Variants of a nanobody against a carboxypeptidase family protein

The target is a carboxypeptidase family protein from Actinomycetes: MLGIVRRSALAGALAMSLAVATVGFAPPSAAATPPYGLLKLVFRCAHVGSVSVKVVGPGVAASARDDNGTHYFRGRPGAYRVKRLANGRIAPRSRLIQIPKFSTRTVNVCSLKWPGRP

The starting nanobody, numbered sequentially along its chain: QLQLVESGGGLVQPGGSLRLSCEASGFTLSNYDMAWYRQAPGKQRELVAVISTSGRAMYADSVKGRFTISRDNAKNTVYLQMNSLRPEDTAIYYCAKLDSSSPHIFKMYWGKGTPVTVSS

Modelled complex:
Amino acid sequence: MLGIVRRSALAGALAMSLAVATVGFAPPSAAATPPYGLLKLVFRCAHVGSVSVKVVGPGVAASARDDNGTHYFRGRPGAYRVKRLANGRIAPRSRLIQIPKFSTRTVNVCSLKWPGRP
Amino acid sequence: QLQLVESGGGLVQPGGSLRLSCEASGFTLSNYDMAWYRQAPGKQRELVAVISTSGRAMYADSVKGRFTISRDNAKNTVYLQMNSLRPEDTAIYYCAKLDSSSPHIFKMYWGKGTPVTVSS
Repeated sequence: MLGIVRRSALAGALAMSLAVATVGFAPPSAAATPPYGLLKLVFRCAHVGSVSVKVVGPGVAASARDDNGTHYFRGRPGAYRVKRLANGRIAPRSRLIQIPKFSTRTVNVCSLKWPGRP
Repeated sequence: QLQLVESGGGLVQPGGSLRLSCEASGFTLSNYDMAWYRQAPGKQRELVAVISTSGRAMYADSVKGRFTISRDNAKNTVYLQMNSLRPEDTAIYYCAKLDSSSPHIFKMYWGKGTPVTVSS
């Protein structure tokens, strides 16, 4: 499973070969296997403190917490639910984001204008 | 102290070629996925190419077939060979280290950039 990204020696193969998965240092997971897209999580949260975000999608859940900084999520192209958790000073929010391959979508985590509602 | 130093940028005519280098210090390059990004004036920084620790490469559609990312772990260096350059490739090119604390969430460390201008 490890180091074998989906049977995947085919950097240039565009055919539907989806087919078709490390010690001491964790190797990149299957989710790090190309093609993938990026979600840029911007934490500008000084007015509310540290905020946690959960990213949930096909076979993956990952979290980041920060009060000021930027984190990136990478995963297979597709739809991901981005959940901002409550911290007592900012309301929870949930938003569905489509992440295409080789793209970066940006979420301003502590923005008051998130389109989704809990 | 971690550093990424890009070089090899410059002025080139359309159809020309350049090879960018990114020399890393303060970390072992072979342990990290590495990337090239670019930022044209007035635009957001965009992904150009990624190379994994195993050497597998991925490219943005706009550069596929023209650009090649490679790594030389013995020299702690990542390269971007840019062929068939077009005016729309004009940008500051940045090397990035993908520093992951988990399989999916990571931070990027950026170099200072090297400017590339493609014009007649």

All structures and binding outcomes here are computed predictions, with no experimental measurements behind them.

Against the target, the M58L+H104E variant is predicted to perform far worse than the starting design. Originally, Met58 in CDR2 rests on target Pro34, Tyr36 and Phe102, while His104 in CDR3 lies against target Ala31, Val60 and Phe73 and hydrogen-bonds to the Arg74 backbone. The variant cannot be placed reliably. A carboxylate may suit that nonpolar patch poorly, but either edit could be responsible.

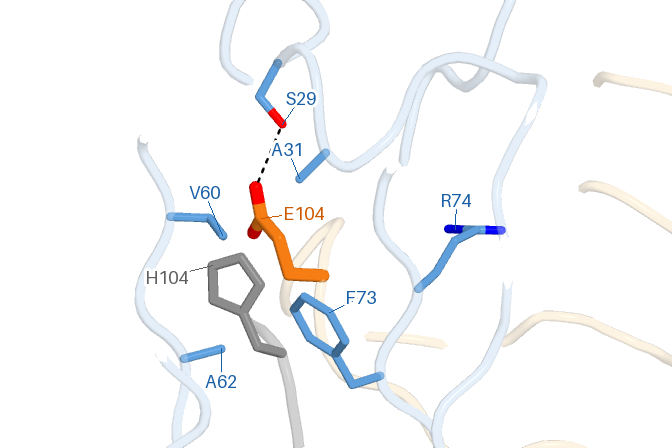
H104E near target Val60, Phe73 and Arg74, with the old side chain gray, the new one orange and target residues blue. In every panel, a dashed line is a polar contact in that particular model; the text counts only contacts that most of the models share.

Once A57F+H104L is introduced, the predicted interaction weakens sharply. Binder Ala57 has no stable contact to lose, which casts suspicion on replacing His104, but the variant has no trustworthy pose and the added bulk at 57 may also matter.

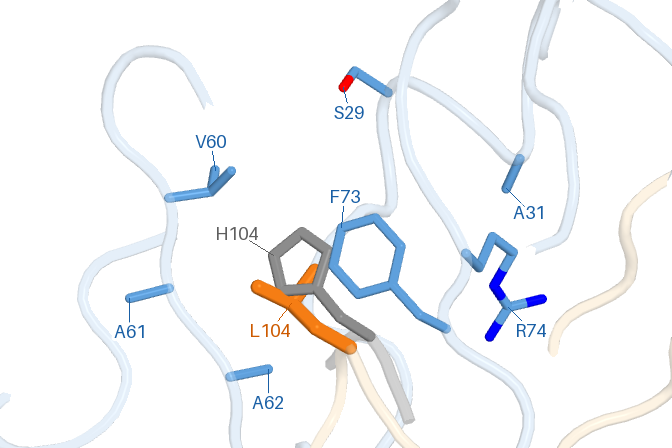
H104L beside target Ala31, Val60 and Phe73.

Carrying D33R+I105T, the binder is expected to bind far more weakly than the starting design. Its Asp33, in CDR1, originally forms a salt bridge with target Arg74, and its Ile105 covers target Ala62 and Phe73. No dependable pose emerges; charge repulsion and lost hydrophobic surface are both plausible causes.

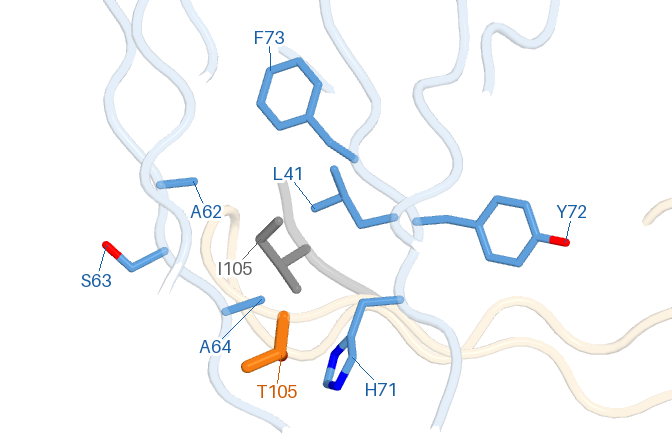
I105T laid onto the earlier pose, near target Ala62 and Phe73.

The L98F+S101E variant performs better than the starting design in the prediction and becomes the current lead. In CDR3, Leu98 only grazes target Tyr36 and Arg74, whereas the larger Phe98 packs against both. Glu101 gains a hydrogen bond to target His71 that serine lacked. The pose shifts, binder Lys107 bonding to the target's Thr70 backbone and binder Met58 leaving Tyr36. Either edit may supply the gain.

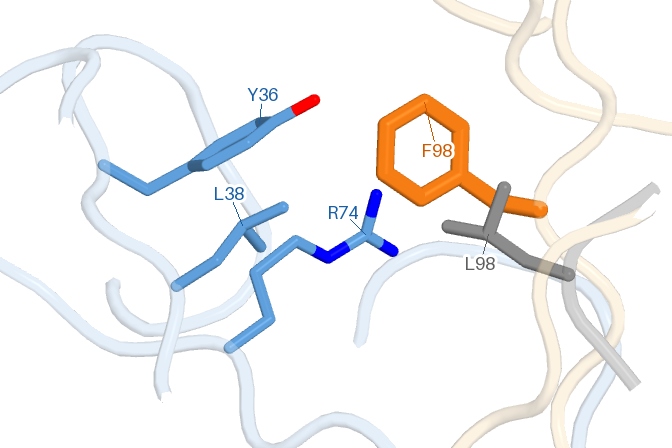
L98F with target Tyr36, Leu38 and Arg74.

With M108I added, the modelled interaction strengthens greatly, and this becomes the current lead. Both side chains at this CDR3 position contact target Tyr72, and the shifted pose actually costs binder Phe98 its packing. The contacts do not explain the gain, though a beta-branched residue may steady the loop in an extended conformation.

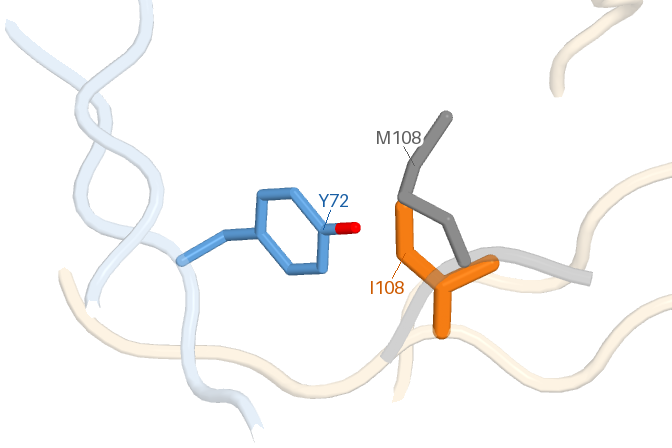
M108I beside target Tyr72.

Carrying E101K+I105P, the binder forms a far weaker predicted interaction than the current lead. Its Lys101 loses the bond to target His71, and its Pro105 keeps target Phe73 but leaves Ala62 and Ser63. As the pose moves, binder His104 also loses its hydrogen bonds to the target's Arg74 backbone, suggesting that proline disturbs the neighbouring main-chain pairing.

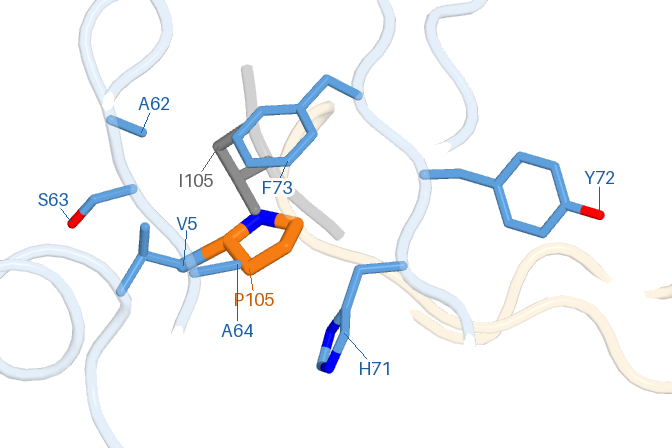
I105P near target Ala62, Ser63 and Phe73.

The A57M+H104Y variant is predicted to perform on par with the current lead and is not kept. Binder Met57 finds no lasting contact. Tyr104 preserves histidine's packing and main-chain pairing, adding target Ala62 while dropping the other bond to Arg74. Histidine itself therefore seems dispensable.

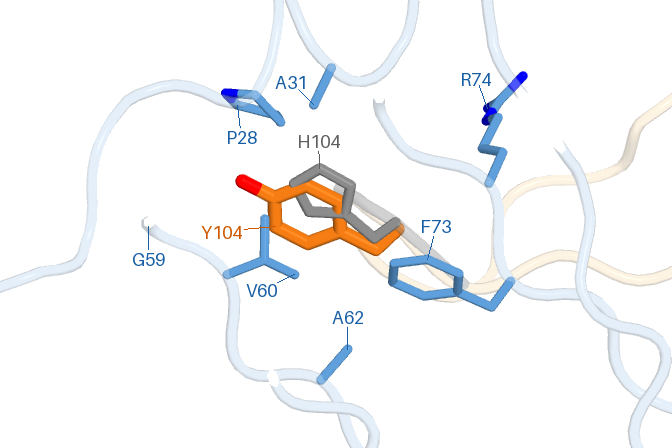
H104Y among target Val60, Ala62, Phe73 and Arg74.

Once S100D+Y109F is introduced, the computed interaction strengthens, and both CDR3 edits join the current lead. Asp100 turns serine's hydrogen bond with target Arg74 into a salt bridge, while position 109 has no steady contact either way. Binder Asp33, Ser52 and Arg56 also gain contacts with target Tyr36, Pro34 and Thr33, respectively. The charge pair is an attractive explanation, although it is not tested alone.

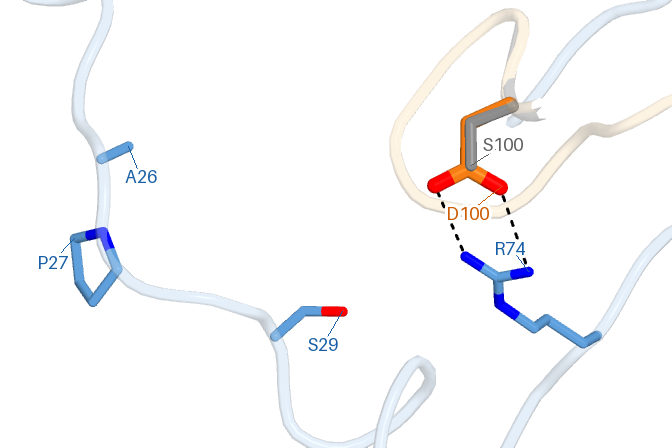
S100D near target Ser29 and Arg74.

With V50E+R56K, the binder is expected to hold the target far more weakly than the current lead does. In CDR2, Val50 merely brushes target Tyr36, whereas Glu50 forms salt bridges with target Arg6 and Arg74. But the pose shifts: Lys56 loses arginine's hold on target Thr33 and Pro34, binder Asp33 loses both partners, and framework Leu47 leaves target Phe102. The new bridges apparently cannot repay those losses.

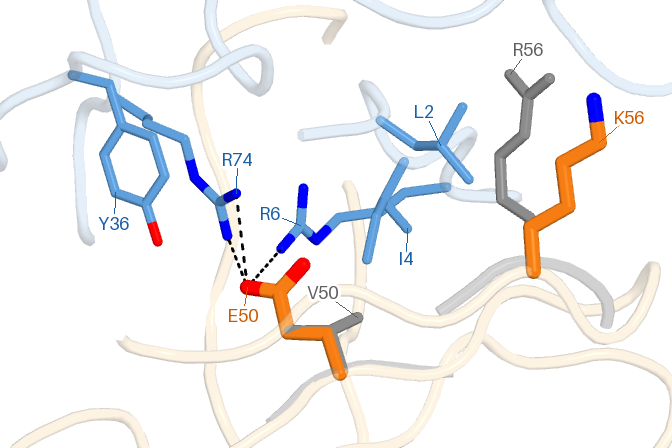
V50E+R56K with target Arg6, Tyr36 and Arg74, the old binder laid onto the new pose.

Against the target, the S52Y+Y59V variant is modelled as roughly equal to the current lead, which stays. Binder Tyr52 extends serine's contact with target Pro34 to Tyr36, and position 59 still only skims target Phe102. Binder Met58 meanwhile leaves Pro34 and Tyr36, so gains and losses may cancel.

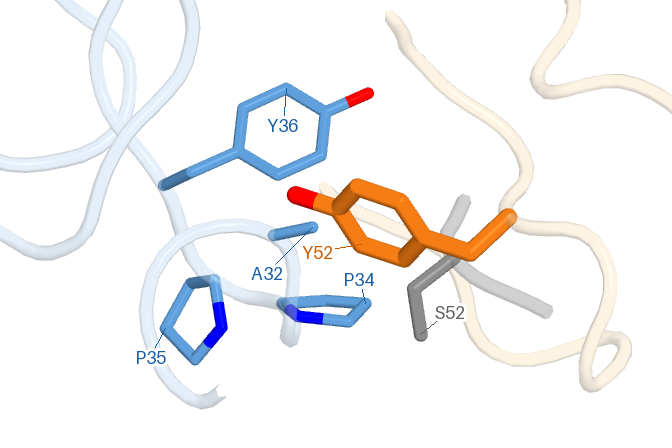
S52Y beside target Pro34 and Tyr36.

After R56H+H104Y, the predicted interaction is essentially unaltered, and neither edit is retained. Binder His56 still lies on target Thr33 and Pro34 but lacks arginine's hydrogen bond to the Pro34 backbone, which thus appears expendable. Binder Tyr104 again keeps the main-chain pairing and reaches target Ala62.

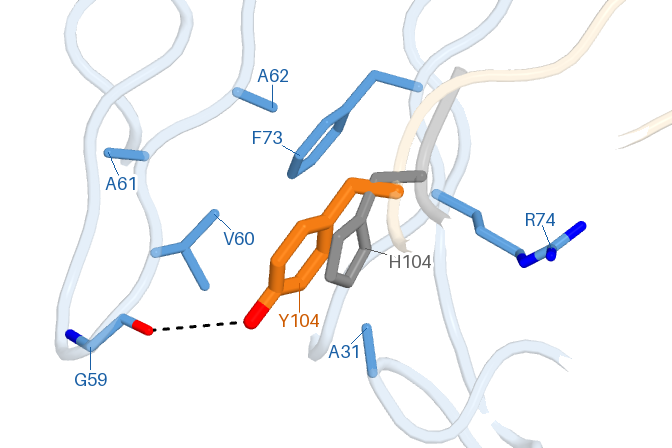
H104Y with target Ala31, Val60, Ala62 and Phe73.

Carrying F106K, the binder has far weaker predicted binding than the current lead. Its Phe106, in CDR3, sits against target Leu38, Tyr72 and Arg74 and pairs backbones with Tyr72. Lysine yields no reliable pose, probably because it removes the ring and brings positive charge near Arg74.

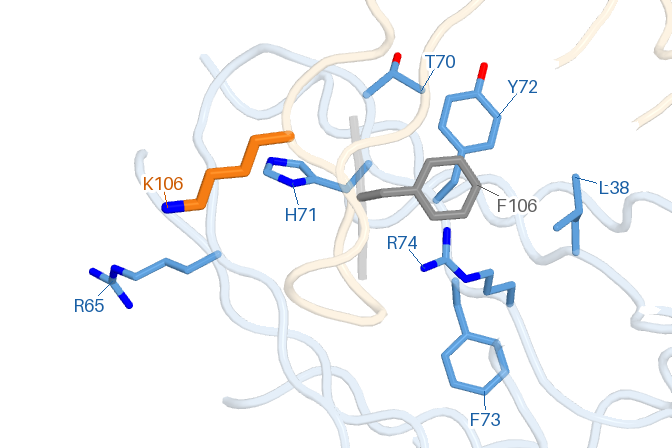
F106K laid onto the earlier pose, near target Leu38, Tyr72 and Arg74.

The I105L+F106H variant is computed to perform far worse than the current lead. Binder Leu105 keeps target Phe73 but trades Ala62 and Ser63 for Ala64 and His71. His106 retains the backbone pairing and even hydrogen-bonds to target Arg74, yet loses Leu38. A smaller, polar ring may fill this site poorly, though the reshaped 105 could contribute.

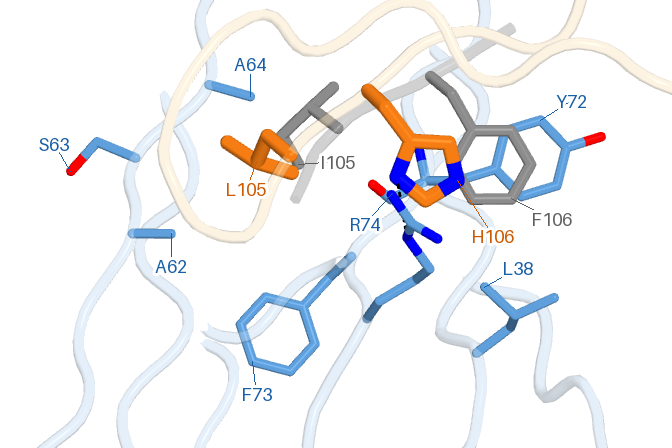
I105L+F106H among target Leu38, Ala64, Tyr72 and Phe73.

Once D33G+F98L is introduced, the modelled interaction weakens greatly. Binder Gly33 gives up the salt bridge to target Arg74 and the hydrogen bond to Tyr36, while Leu98 loses phenylalanine's packing on that same tyrosine. The pose shifts, as might follow from removing two supports together.

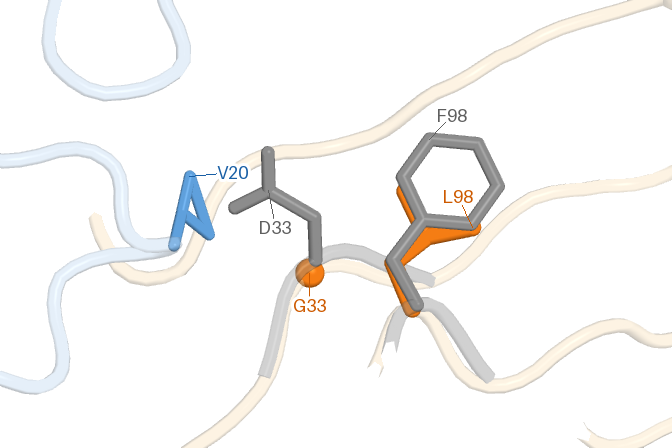
D33G+F98L with target Val20, the old binder laid onto the new pose.

With D100E+K107H, the binder forms a weaker predicted interaction than the current lead. Its Glu100 keeps the charge but loses the bridge to target Arg74, suggesting that side-chain length matters. Its His107 gives up lysine's packing on target His71 and only grazes Thr70. Either loss could account for the decline.

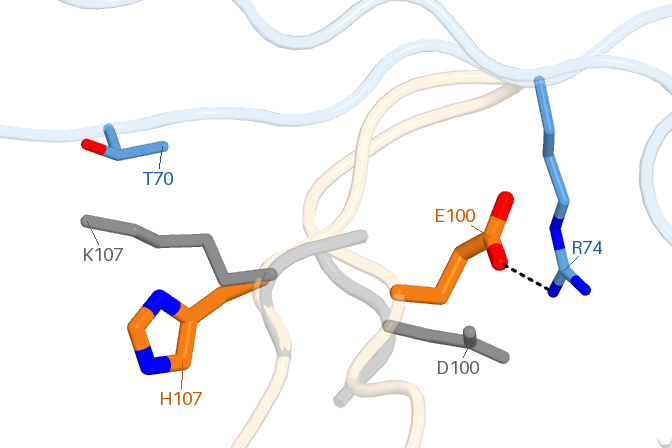
D100E+K107H with target Thr70 and Arg74, the old binder laid onto the new pose.

Against the target, the F106L variant is predicted to fare far worse than the current lead. Leucine keeps the backbone bond and the packing on target Tyr72 and Arg74 but misses Leu38, and the shifted pose sheds CDR1 and CDR2 contacts. Hydrophobicity alone seems insufficient; the site probably needs phenylalanine's reach and flat shape.

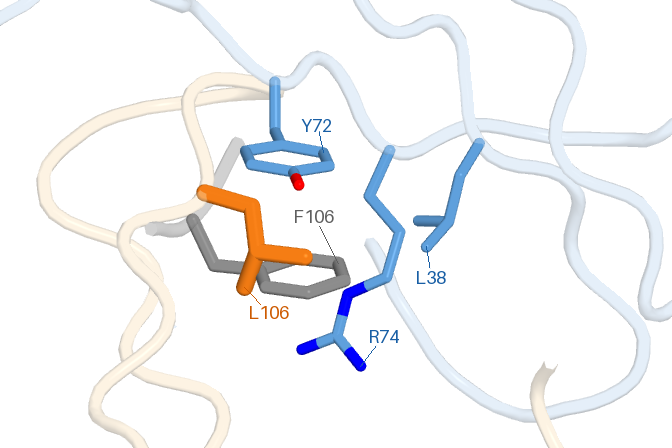
F106L with target Leu38, Tyr72 and Arg74, the old binder laid onto the new pose.

When H104Q is introduced, computed binding stays about the same, and the current lead stands. Glutamine loses target Ala31 and one bond to Arg74 but keeps Val60, Phe73 and the main-chain pairing, so a ring appears unnecessary here.

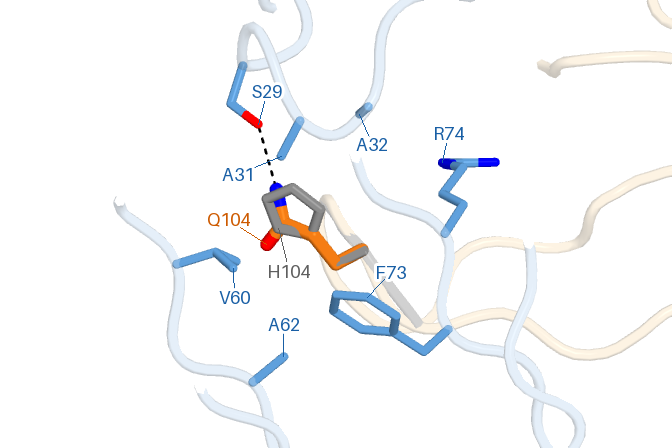
H104Q near target Val60, Phe73 and Arg74.

Carrying I105M+F106E, the binder is expected to bind far more weakly than the current lead, and it finds no credible pose. Replacing the ring against target Leu38 and Tyr72 with a carboxylate is probably costly even beside Arg74, though methionine may also upset isoleucine's fit on target Phe73.

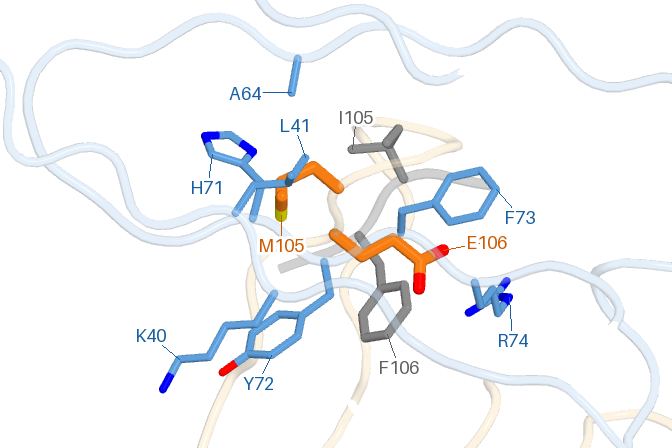
I105M+F106E laid onto the earlier pose, near target Tyr72, Phe73 and Arg74.

The R56Y+M58W variant performs on par with the current lead in the prediction and is not adopted. Binder Tyr56 retains only the packing on target Pro34, while Trp58 covers target Pro34, Pro35, Tyr36 and Phe102 just as methionine does. This surface seems to accept extra bulk without rewarding it.

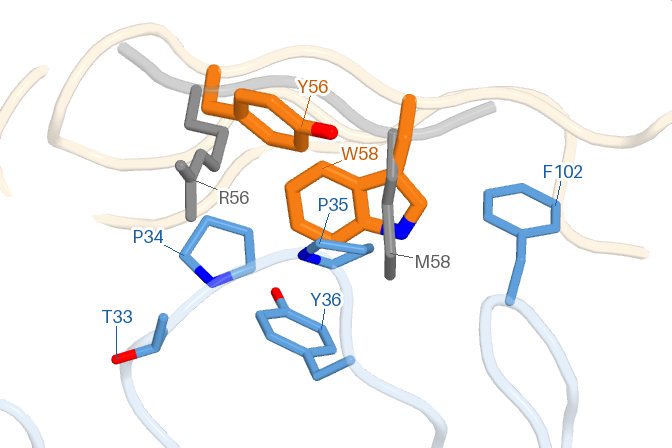
R56Y+M58W beside target Pro34, Pro35, Tyr36 and Phe102.

The best design of the series carries L98F+S100D+S101E+M108I+Y109F and is predicted to bind far better than the start, with a confidently modelled interface: QLQLVESGGGLVQPGGSLRLSCEASGFTLSNYDMAWYRQAPGKQRELVAVISTSGRAMYADSVKGRFTISRDNAKNTVYLQMNSLRPEDTAIYYCAKFDDESPHIFKIFWGKGTPVTVSS

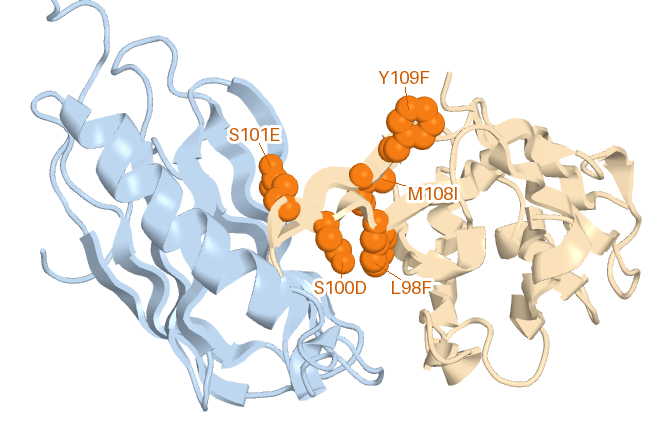
The whole final complex, with the target pale blue, the binder pale orange and side chains that differ from the start as orange spheres.

The predictions favor a CDR3 that pairs its backbone with the target strand at Tyr72 and Arg74, with Phe106 reaching target Leu38 and isoleucines at 105 and 108. Single edits give the clearest support for Phe106 and Ile108. They also favor short acidic side chains at binder 33 and 100 around target Arg74, Phe98 against target Tyr36, and Glu101 and Lys107 at target His71, although that evidence comes from paired edits.

Binder position 104 accepts histidine, tyrosine or glutamine, and CDR2 tolerates aromatic residues over target Pro34 and Tyr36. The predictions argue against smaller or charged residues at 106 and, less certainly, against proline at 105, glutamate or leucine at 104, removing Asp33, and new salt bridges that come at the expense of established contacts.